Scientist: The target is an Opitutae aminotransferase class I/classII large domain-containing protein: MGFGLADVAYRYGDPWLGDAIDYLRENRDFAFSELSRMKGLKPFSPSATYLLWIDARDLPVDSPCSFFEDAGVGLSDGKDFGTPGFLRMNLACSRELLAQALERMSSSLIDL

The starting nanobody, numbered sequentially along its chain, is: QVQLVESGGGSVQAGGSLRLSCVASGDTFSILIMGWFRQAPGKEREGVAALNIAAGIPYYADSVKGRFTVSLDNAKNTVYLQMNSLKPEDTALYYCAAVRLSEDLEEEDYPFQYWGQGTQVTVSA

Predicted complex (target, then binder):
């Protein structure tokens, strides 16, 4: 592990950087909680990244990615990463936009 | 890699205004925070202002609140620092800095990784 100059740089921006990281963690926790309540979706994070994975294999639609795209929610299709039936959500956005996306997803599932 | 280039520094009389620019290039898609630091002769480098890029939330040192404004032009990958009501105490070398998102949010060691070369601001009485 290297020390020295990196430690000095942290001192002058650490609280602001910490707040920005906490914001993303809060987005992750919020999305995880909301998605966990949606029938047919199982969110998971194998590591704490700004990306949240969603197991959508139990969703009764041909393409979960297209289904949510039609509802106005852009997610990454897991088949593009070798995990068909899964979706990936980018958490690096405002809380307001995230909440809107989650509400659209929840609403789209009511008619299913 | 991310490269940062500052511009807009110069000399101004007290009470004047300057606008600094920081253009980010390279792999800018995953930048979490961009900000401004300064170092005056004989003093430690200090944070001045920063912007949480995803949330649009600004941060300011107490010494500049109400006088400085940080903003983003997302189309140009450019962060600005508008400095109004400048004081001689604001004289310093101003650096732009940025942090890219790690794939692991649980890492506690998220340093400001990328730094510009600095642009001098000199405020005369």
């Amino acid at each position: 592990m290297g020390f020295g100059l990196a430690d000095v740089a942290y001192r002058y921006g650490d609280p602001w950087l910490g707040d920005a990281i906490d914001y993303l963690r809060e987005n992750r926790d919020f999305a995880f909680s909301e998605l966990s309540r949606m029938k047919g979706l199982k969110p998971f994070s194998p590591s704490a990244t700004y990306l949240l994975w969603i197991d959508a294999r139990d969703l009764p639609v041909d393409s979960p990615c297209s289904f949510f795209e039609d509802a106005g929610v852009g997610l990454s299709d897991g088949k593009d990463f070798g995990t068909p039936g899964f979706l990936r959500m980018n958490l690096a956005c405002s809380r307001e936009l995230l909440a809107q996306a989650l509400e659209r997803m929840s609403s789209s599932l009511i008619d299913l | 890699q991310v490269q940062l280039v500052e511009s807009g520094g110069g000399s101004v009389q007290a009470g004047g205004s300057l606008r600094l620019s920081c253009v980010a290039s390279g792999d800018t898609f995953s930048i979490l925070i961009m900000g401004w630091f300064r170092q005056a002769p004989g003093k430690e480098r200090e944070g001045v202002a920063a912007l949480n890029i995803a949330a649009g939330i600004p941060y300011y040192a107490d010494s500049v609140k109400g006088r400085f404004t940080v903003s983003l032009d997302n189309a140009k990958n450019t962060v600005y620092l508008q400095m109004n009501s400048l004081k001689p105490e604001d004289t310093a070398l101003y650096y732009c800095a940025a942090v890219r998102l790690s794939e692991d949010l649980e890492e506690e060691d998220y340093p400001f990784q990328y730094w510009g070369q600095g642009t001098q601001v000199t405020v005369s009485a």

Where does it sit?

Colleague: Every structure and outcome here is computed, and none is measured. The nanobody covers the target's helical face from Trp16 to Arg28, plus loops around Tyr12, Tyr50 and Ala92.

Scientist: What does Ala54Val, in the binder's CDR2, do?

Colleague: Predicted affinity is lower. Valine keeps alanine's packing on target Ala92 and Cys93 but loses the backbone hydrogen bond to Ser94, while binder Ile33 trades target Trp16 for Ala20. The branched side chain may fit awkwardly in this pose.

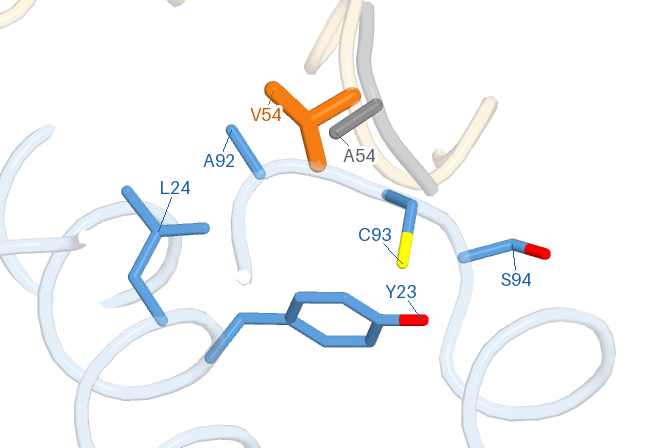
Ala54Val near target Ala92, Cys93 and Ser94, with the old side chain gray, the new one orange and target residues blue. Each close-up shows one of several predicted models, with close polar atoms joined by dashes; the discussion ignores those that don't recur across predictions.

Scientist: And Glu106Asp, in CDR3?

Colleague: A large predicted loss, with no reliable pose. Glutamate forms salt bridges with target Arg25 and Arg28. Aspartate keeps the charge but is one carbon shorter, so it may not reach.

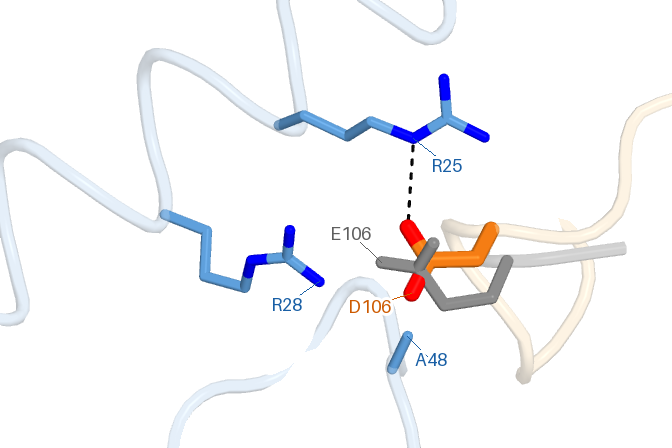
Glu106Asp near target Arg25, Arg28 and Ala48.

Scientist: Suppose Phe29Trp, Ala55Phe and Leu101Asp come together, one in each CDR.

Colleague: Predicted affinity is far lower, and the placement is uncertain. In the parent sequence, Phe29 has no steady contact, Ala55 meets target Tyr23, and Leu101 lies against target Leu24 and Tyr50. Crowding or a buried charge could hurt, but the effects can't be separated.

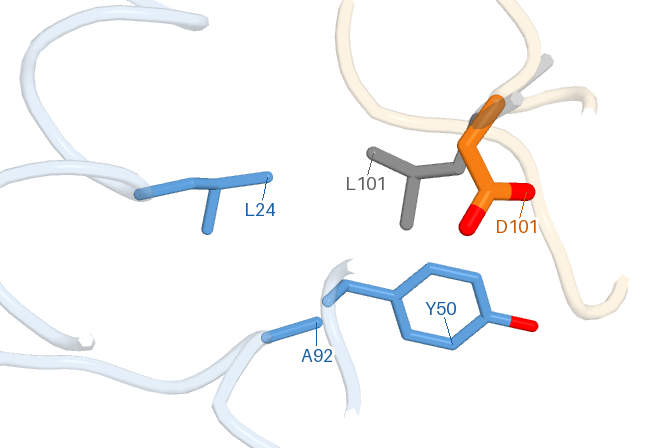
Leu101Asp, overlaid on the earlier pose, near target Leu24, Tyr50 and Ala92.

Scientist: What about Glu107Leu in CDR3?

Colleague: It brings a large predicted loss and no dependable pose. The glutamate only grazes target Arg25, so its contacts explain little.

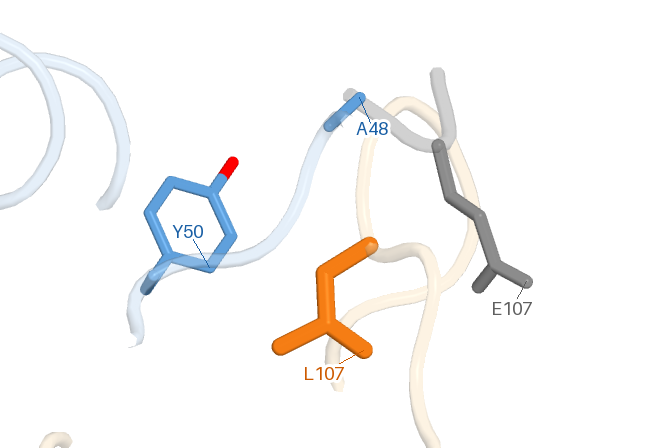
Glu107Leu near target Ala48 and Tyr50.

Scientist: And a candidate combining Ala54Val, Glu106Asp and Glu107Leu?

Colleague: That is a predicted gain, although each change loses alone, and it becomes the parent sequence. The pose shifts. Binder Val54 reaches target Tyr23 and Leu24 as well as Ala92 and Cys93, and binder Leu107 meets target Ile21. The salt bridges from binder position 106 disappear, as do hydrogen bonds to target Tyr12, Arg25 and Ser94. Hydrophobic packing in the new arrangement may compensate, but no single change earns the credit.

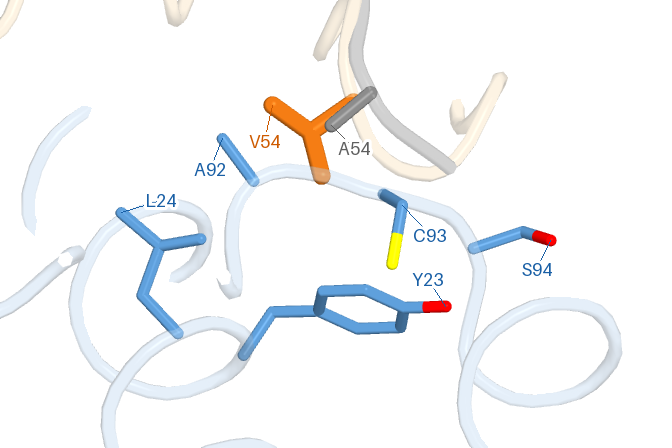
Ala54Val near target Tyr23, Leu24, Ala92, Cys93 and Ser94.

Scientist: From there, how does Ala55Met in CDR2 fare?

Colleague: Predicted affinity falls sharply, and the model can't settle on a pose. Alanine rests against target Tyr23, where there may be too little room for methionine.

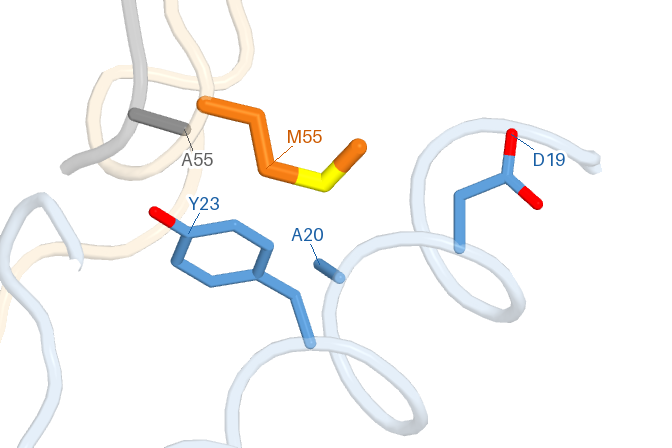
Ala55Met near target Asp19, Ala20 and Tyr23.

Scientist: What of Ala55Gly with Ser102Arg and Leu107Glu in CDR3?

Colleague: A large predicted loss, with the placement in doubt. Glycine removes the methyl facing target Tyr23, arginine replaces a serine that brushes target Tyr50, and glutamate puts charge where leucine meets target Ile21. Any of these could contribute.

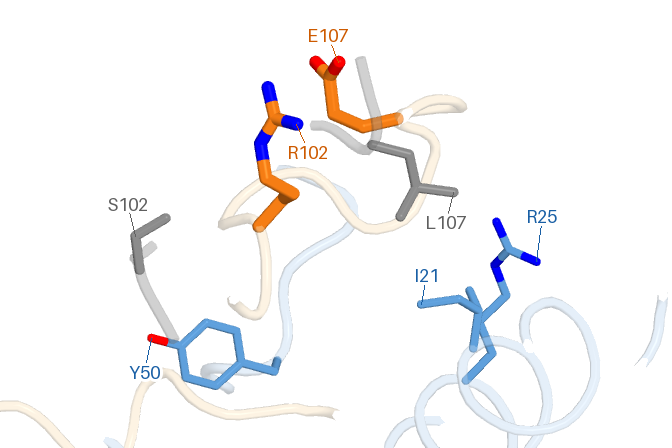
Leu107Glu and Ser102Arg near target Ile21, Arg25 and Tyr50.

Scientist: And Ser102Lys by itself?

Colleague: Predicted affinity is much lower. Lysine, like serine, hardly meets target Tyr50, but binder Leu107 gives up target Ile21 to binder Tyr110. The cost may come indirectly, through the loop's shape.

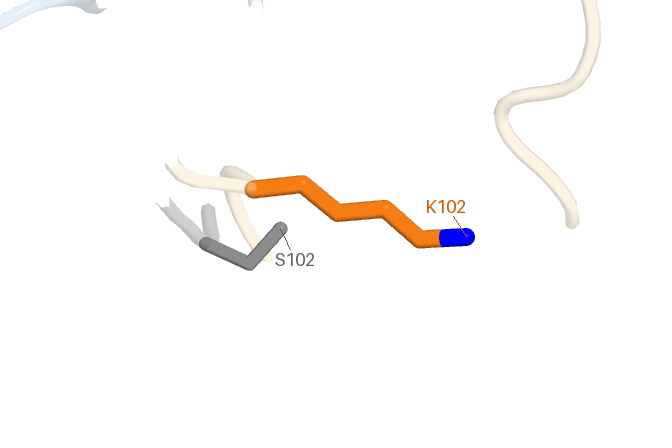
Ser102Lys, with the old binder overlaid on the new pose and no target residue close enough to draw.

Scientist: How about Leu105Lys, also in CDR3?

Colleague: This gives a predicted gain and is carried forward. In the shifted pose leucine only skims target Thr49, and lysine skims Ala48 and Thr49. Meanwhile binder Leu107 adds packing on target Arg25, and binder Tyr110 on target Ile21. A largely exposed position plausibly suits a charged residue, letting its neighbors settle.

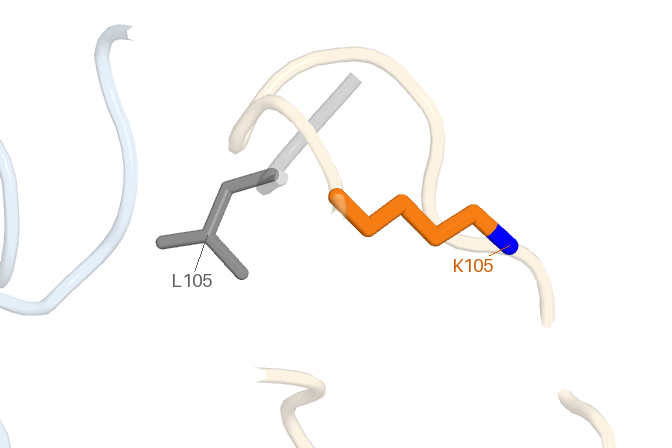
Leu105Lys, with the old binder overlaid on the new pose and no target residue close enough to draw.

Scientist: What happens with Ile33Met in CDR1?

Colleague: Predicted affinity is essentially unchanged, so isoleucine stays. Both side chains cover target Trp16 and Leu17, which suggests that either hydrophobic shape will serve.

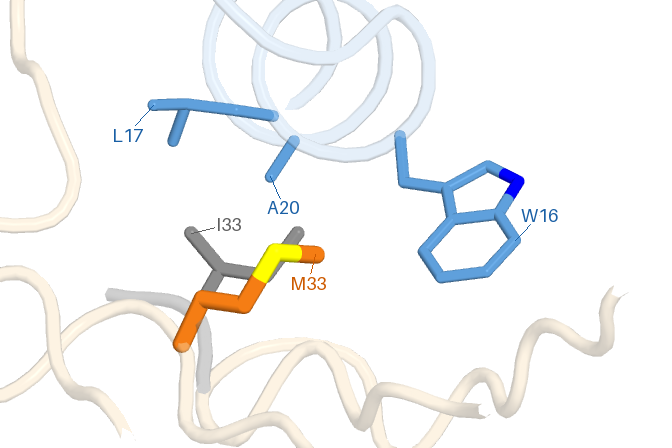
Ile33Met near target Trp16, Leu17 and Ala20.

Scientist: And Leu101Gln in CDR3?

Colleague: The predicted loss is large, and no trustworthy pose emerges. Leucine packs against target Leu24 and Tyr50. Glutamine is similar in size, but its polar amide probably suits that greasy patch poorly.

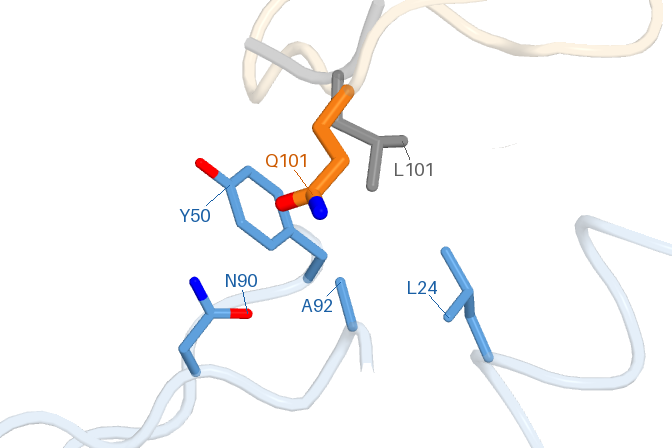
Leu101Gln, overlaid on the earlier pose, near target Leu24, Tyr50, Asn90 and Ala92.

Scientist: What does Asp104Ile do in the same loop?

Colleague: It leaves predicted affinity far lower and the pose unresolved. Aspartate has only a glancing contact with target Thr49, which doesn't account for the result. It may help shape the loop.

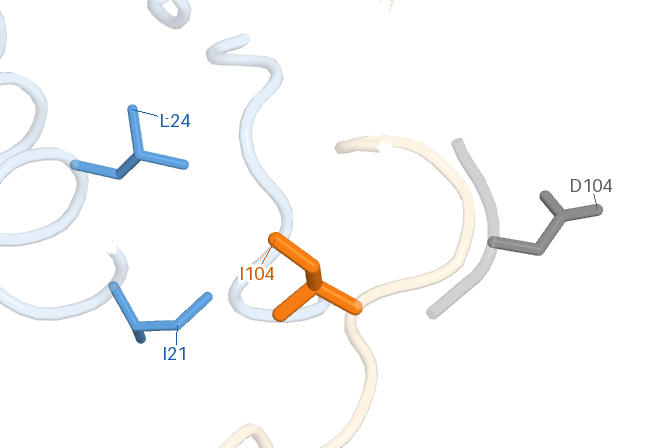
Asp104Ile, overlaid on the earlier pose, near target Ile21 and Leu24.

Scientist: Back in CDR1, what about Ile33Ala?

Colleague: There is a large predicted loss. Alanine keeps target Trp16 but loses Leu17, and new packing of binder Glu103 on target Tyr50 doesn't make up for it. Since methionine is tolerated, this position seems to need enough length to span both residues.

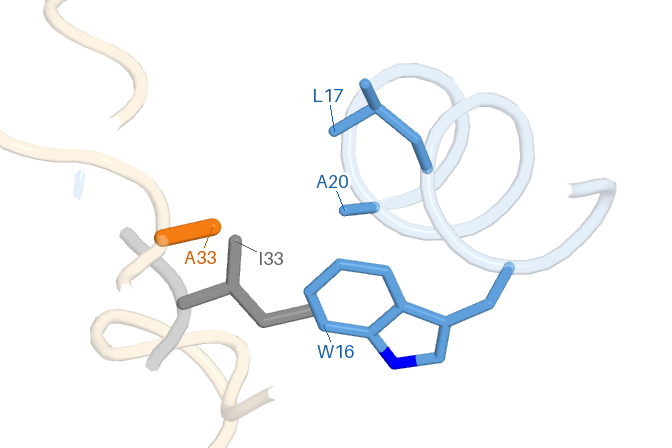
Ile33Ala near target Trp16, Leu17 and Ala20.

Scientist: And Phe112Leu, toward the end of CDR3?

Colleague: Predicted affinity is lower. Phenylalanine lies against target Asp14 and Leu17, whereas leucine holds no steady contact. Binder Tyr110 also loses target Ile21, though binder Glu103 picks up target Tyr50. The ring probably supplies reach that leucine lacks.

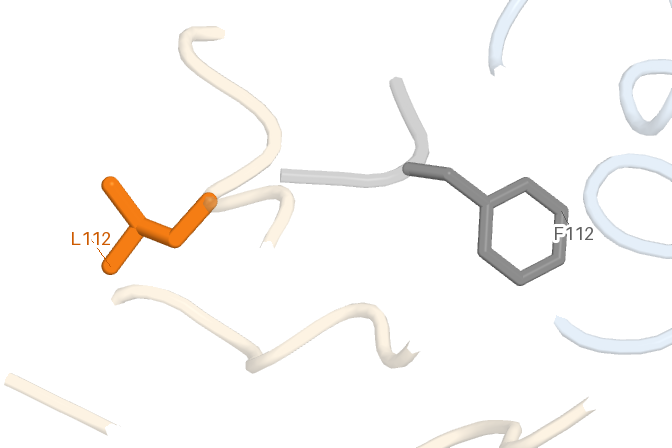
Phe112Leu, with the old binder overlaid on the new pose and no target residue close enough to draw.

Scientist: How does Glu108Asp, in that loop too, compare?

Colleague: Predicted affinity holds about level, and the parent sequence stays. Glutamate just brushes target Arg11 and Arg25, while aspartate forms a salt bridge with Arg25. An exposed ion pair may barely repay the cost of shedding water.

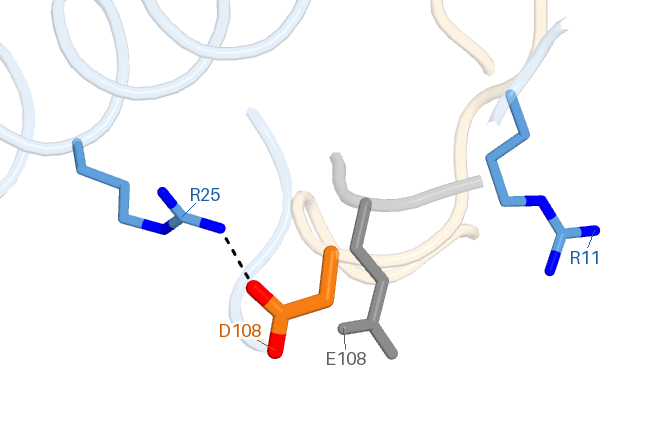
Glu108Asp near target Arg11 and Arg25.

Scientist: What about Pro111Lys nearby?

Colleague: Predicted affinity is higher, and the change joins the parent sequence. Proline lightly touches target Tyr10 and Leu17, and lysine only Leu17, so the contacts don't explain it. Replacing proline might relax the backbone.

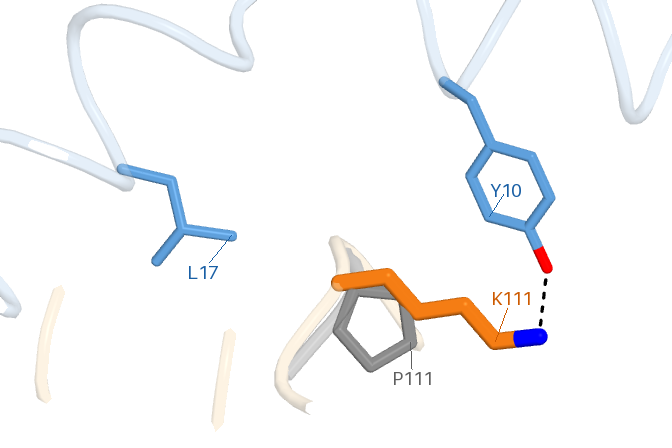
Pro111Lys near target Tyr10 and Leu17, with the old binder overlaid on the new pose.

Scientist: And Leu32Met in CDR1 with Ser102Phe and Glu103Thr in CDR3?

Colleague: Together they bring a large predicted loss, with no convincing pose. In the parent sequence, Leu32 nestles against target Ala20, Ile21 and Leu24, and Ser102 grazes target Tyr50. Binder Glu103 packs on target Leu51 and forms a salt bridge with Arg88, which threonine cannot do. That is one possible cause, but none is isolated.

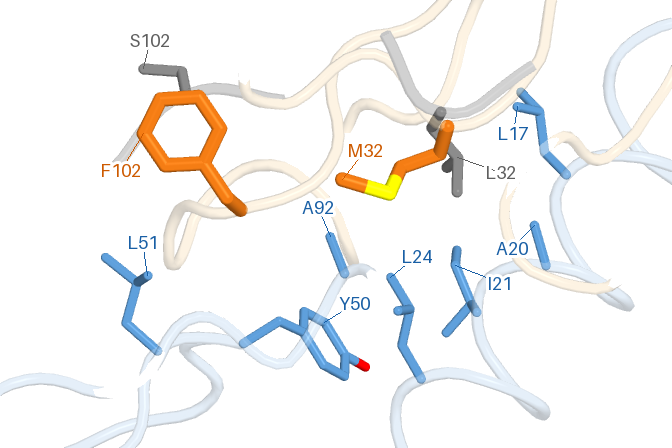
Leu32Met and Ser102Phe near target Ala20, Ile21, Leu24 and Tyr50.

Scientist: Which design comes out best overall?

Colleague: The one carrying Ala54Val, Leu105Lys, Glu106Asp, Glu107Leu and Pro111Lys. Its predicted affinity is far higher than at the start, and its interface is modelled with confidence. Its sequence is: QVQLVESGGGSVQAGGSLRLSCVASGDTFSILIMGWFRQAPGKEREGVAALNIVAGIPYYADSVKGRFTVSLDNAKNTVYLQMNSLKPEDTALYYCAAVRLSEDKDLEDYKFQYWGQGTQVTVSA

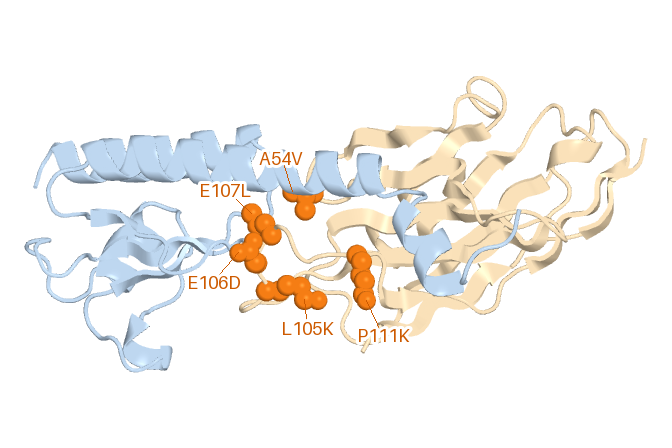
The final complex, with the target pale blue, the binder pale orange and side chains that differ from the start as orange spheres.

Scientist: So what does this target want from a binder?

Colleague: The predictions favor hydrophobic cover along its helix. Binder Leu32 sits on target Ala20, Ile21 and Leu24, while isoleucine or methionine at binder position 33 spans target Trp16 and Leu17. Binder Leu101 meets target Leu24 and Tyr50, and binder Leu107 ends up against target Ile21, Leu24, Arg25, Thr49 and Tyr50, with a backbone hydrogen bond to Ala48. Binder Val54 and the small Ala55 meet target Tyr23, though Val54 and Leu107 are favored only in the combination that includes Asp106.

At the binder's margins, the predictions favor lysine at 105 and 111 and phenylalanine at 112, and Glu103 pairs with target Arg88. They argue against bulk at binder position 55, polarity at 101, shortening 33, lysine at 102 and isoleucine at 104.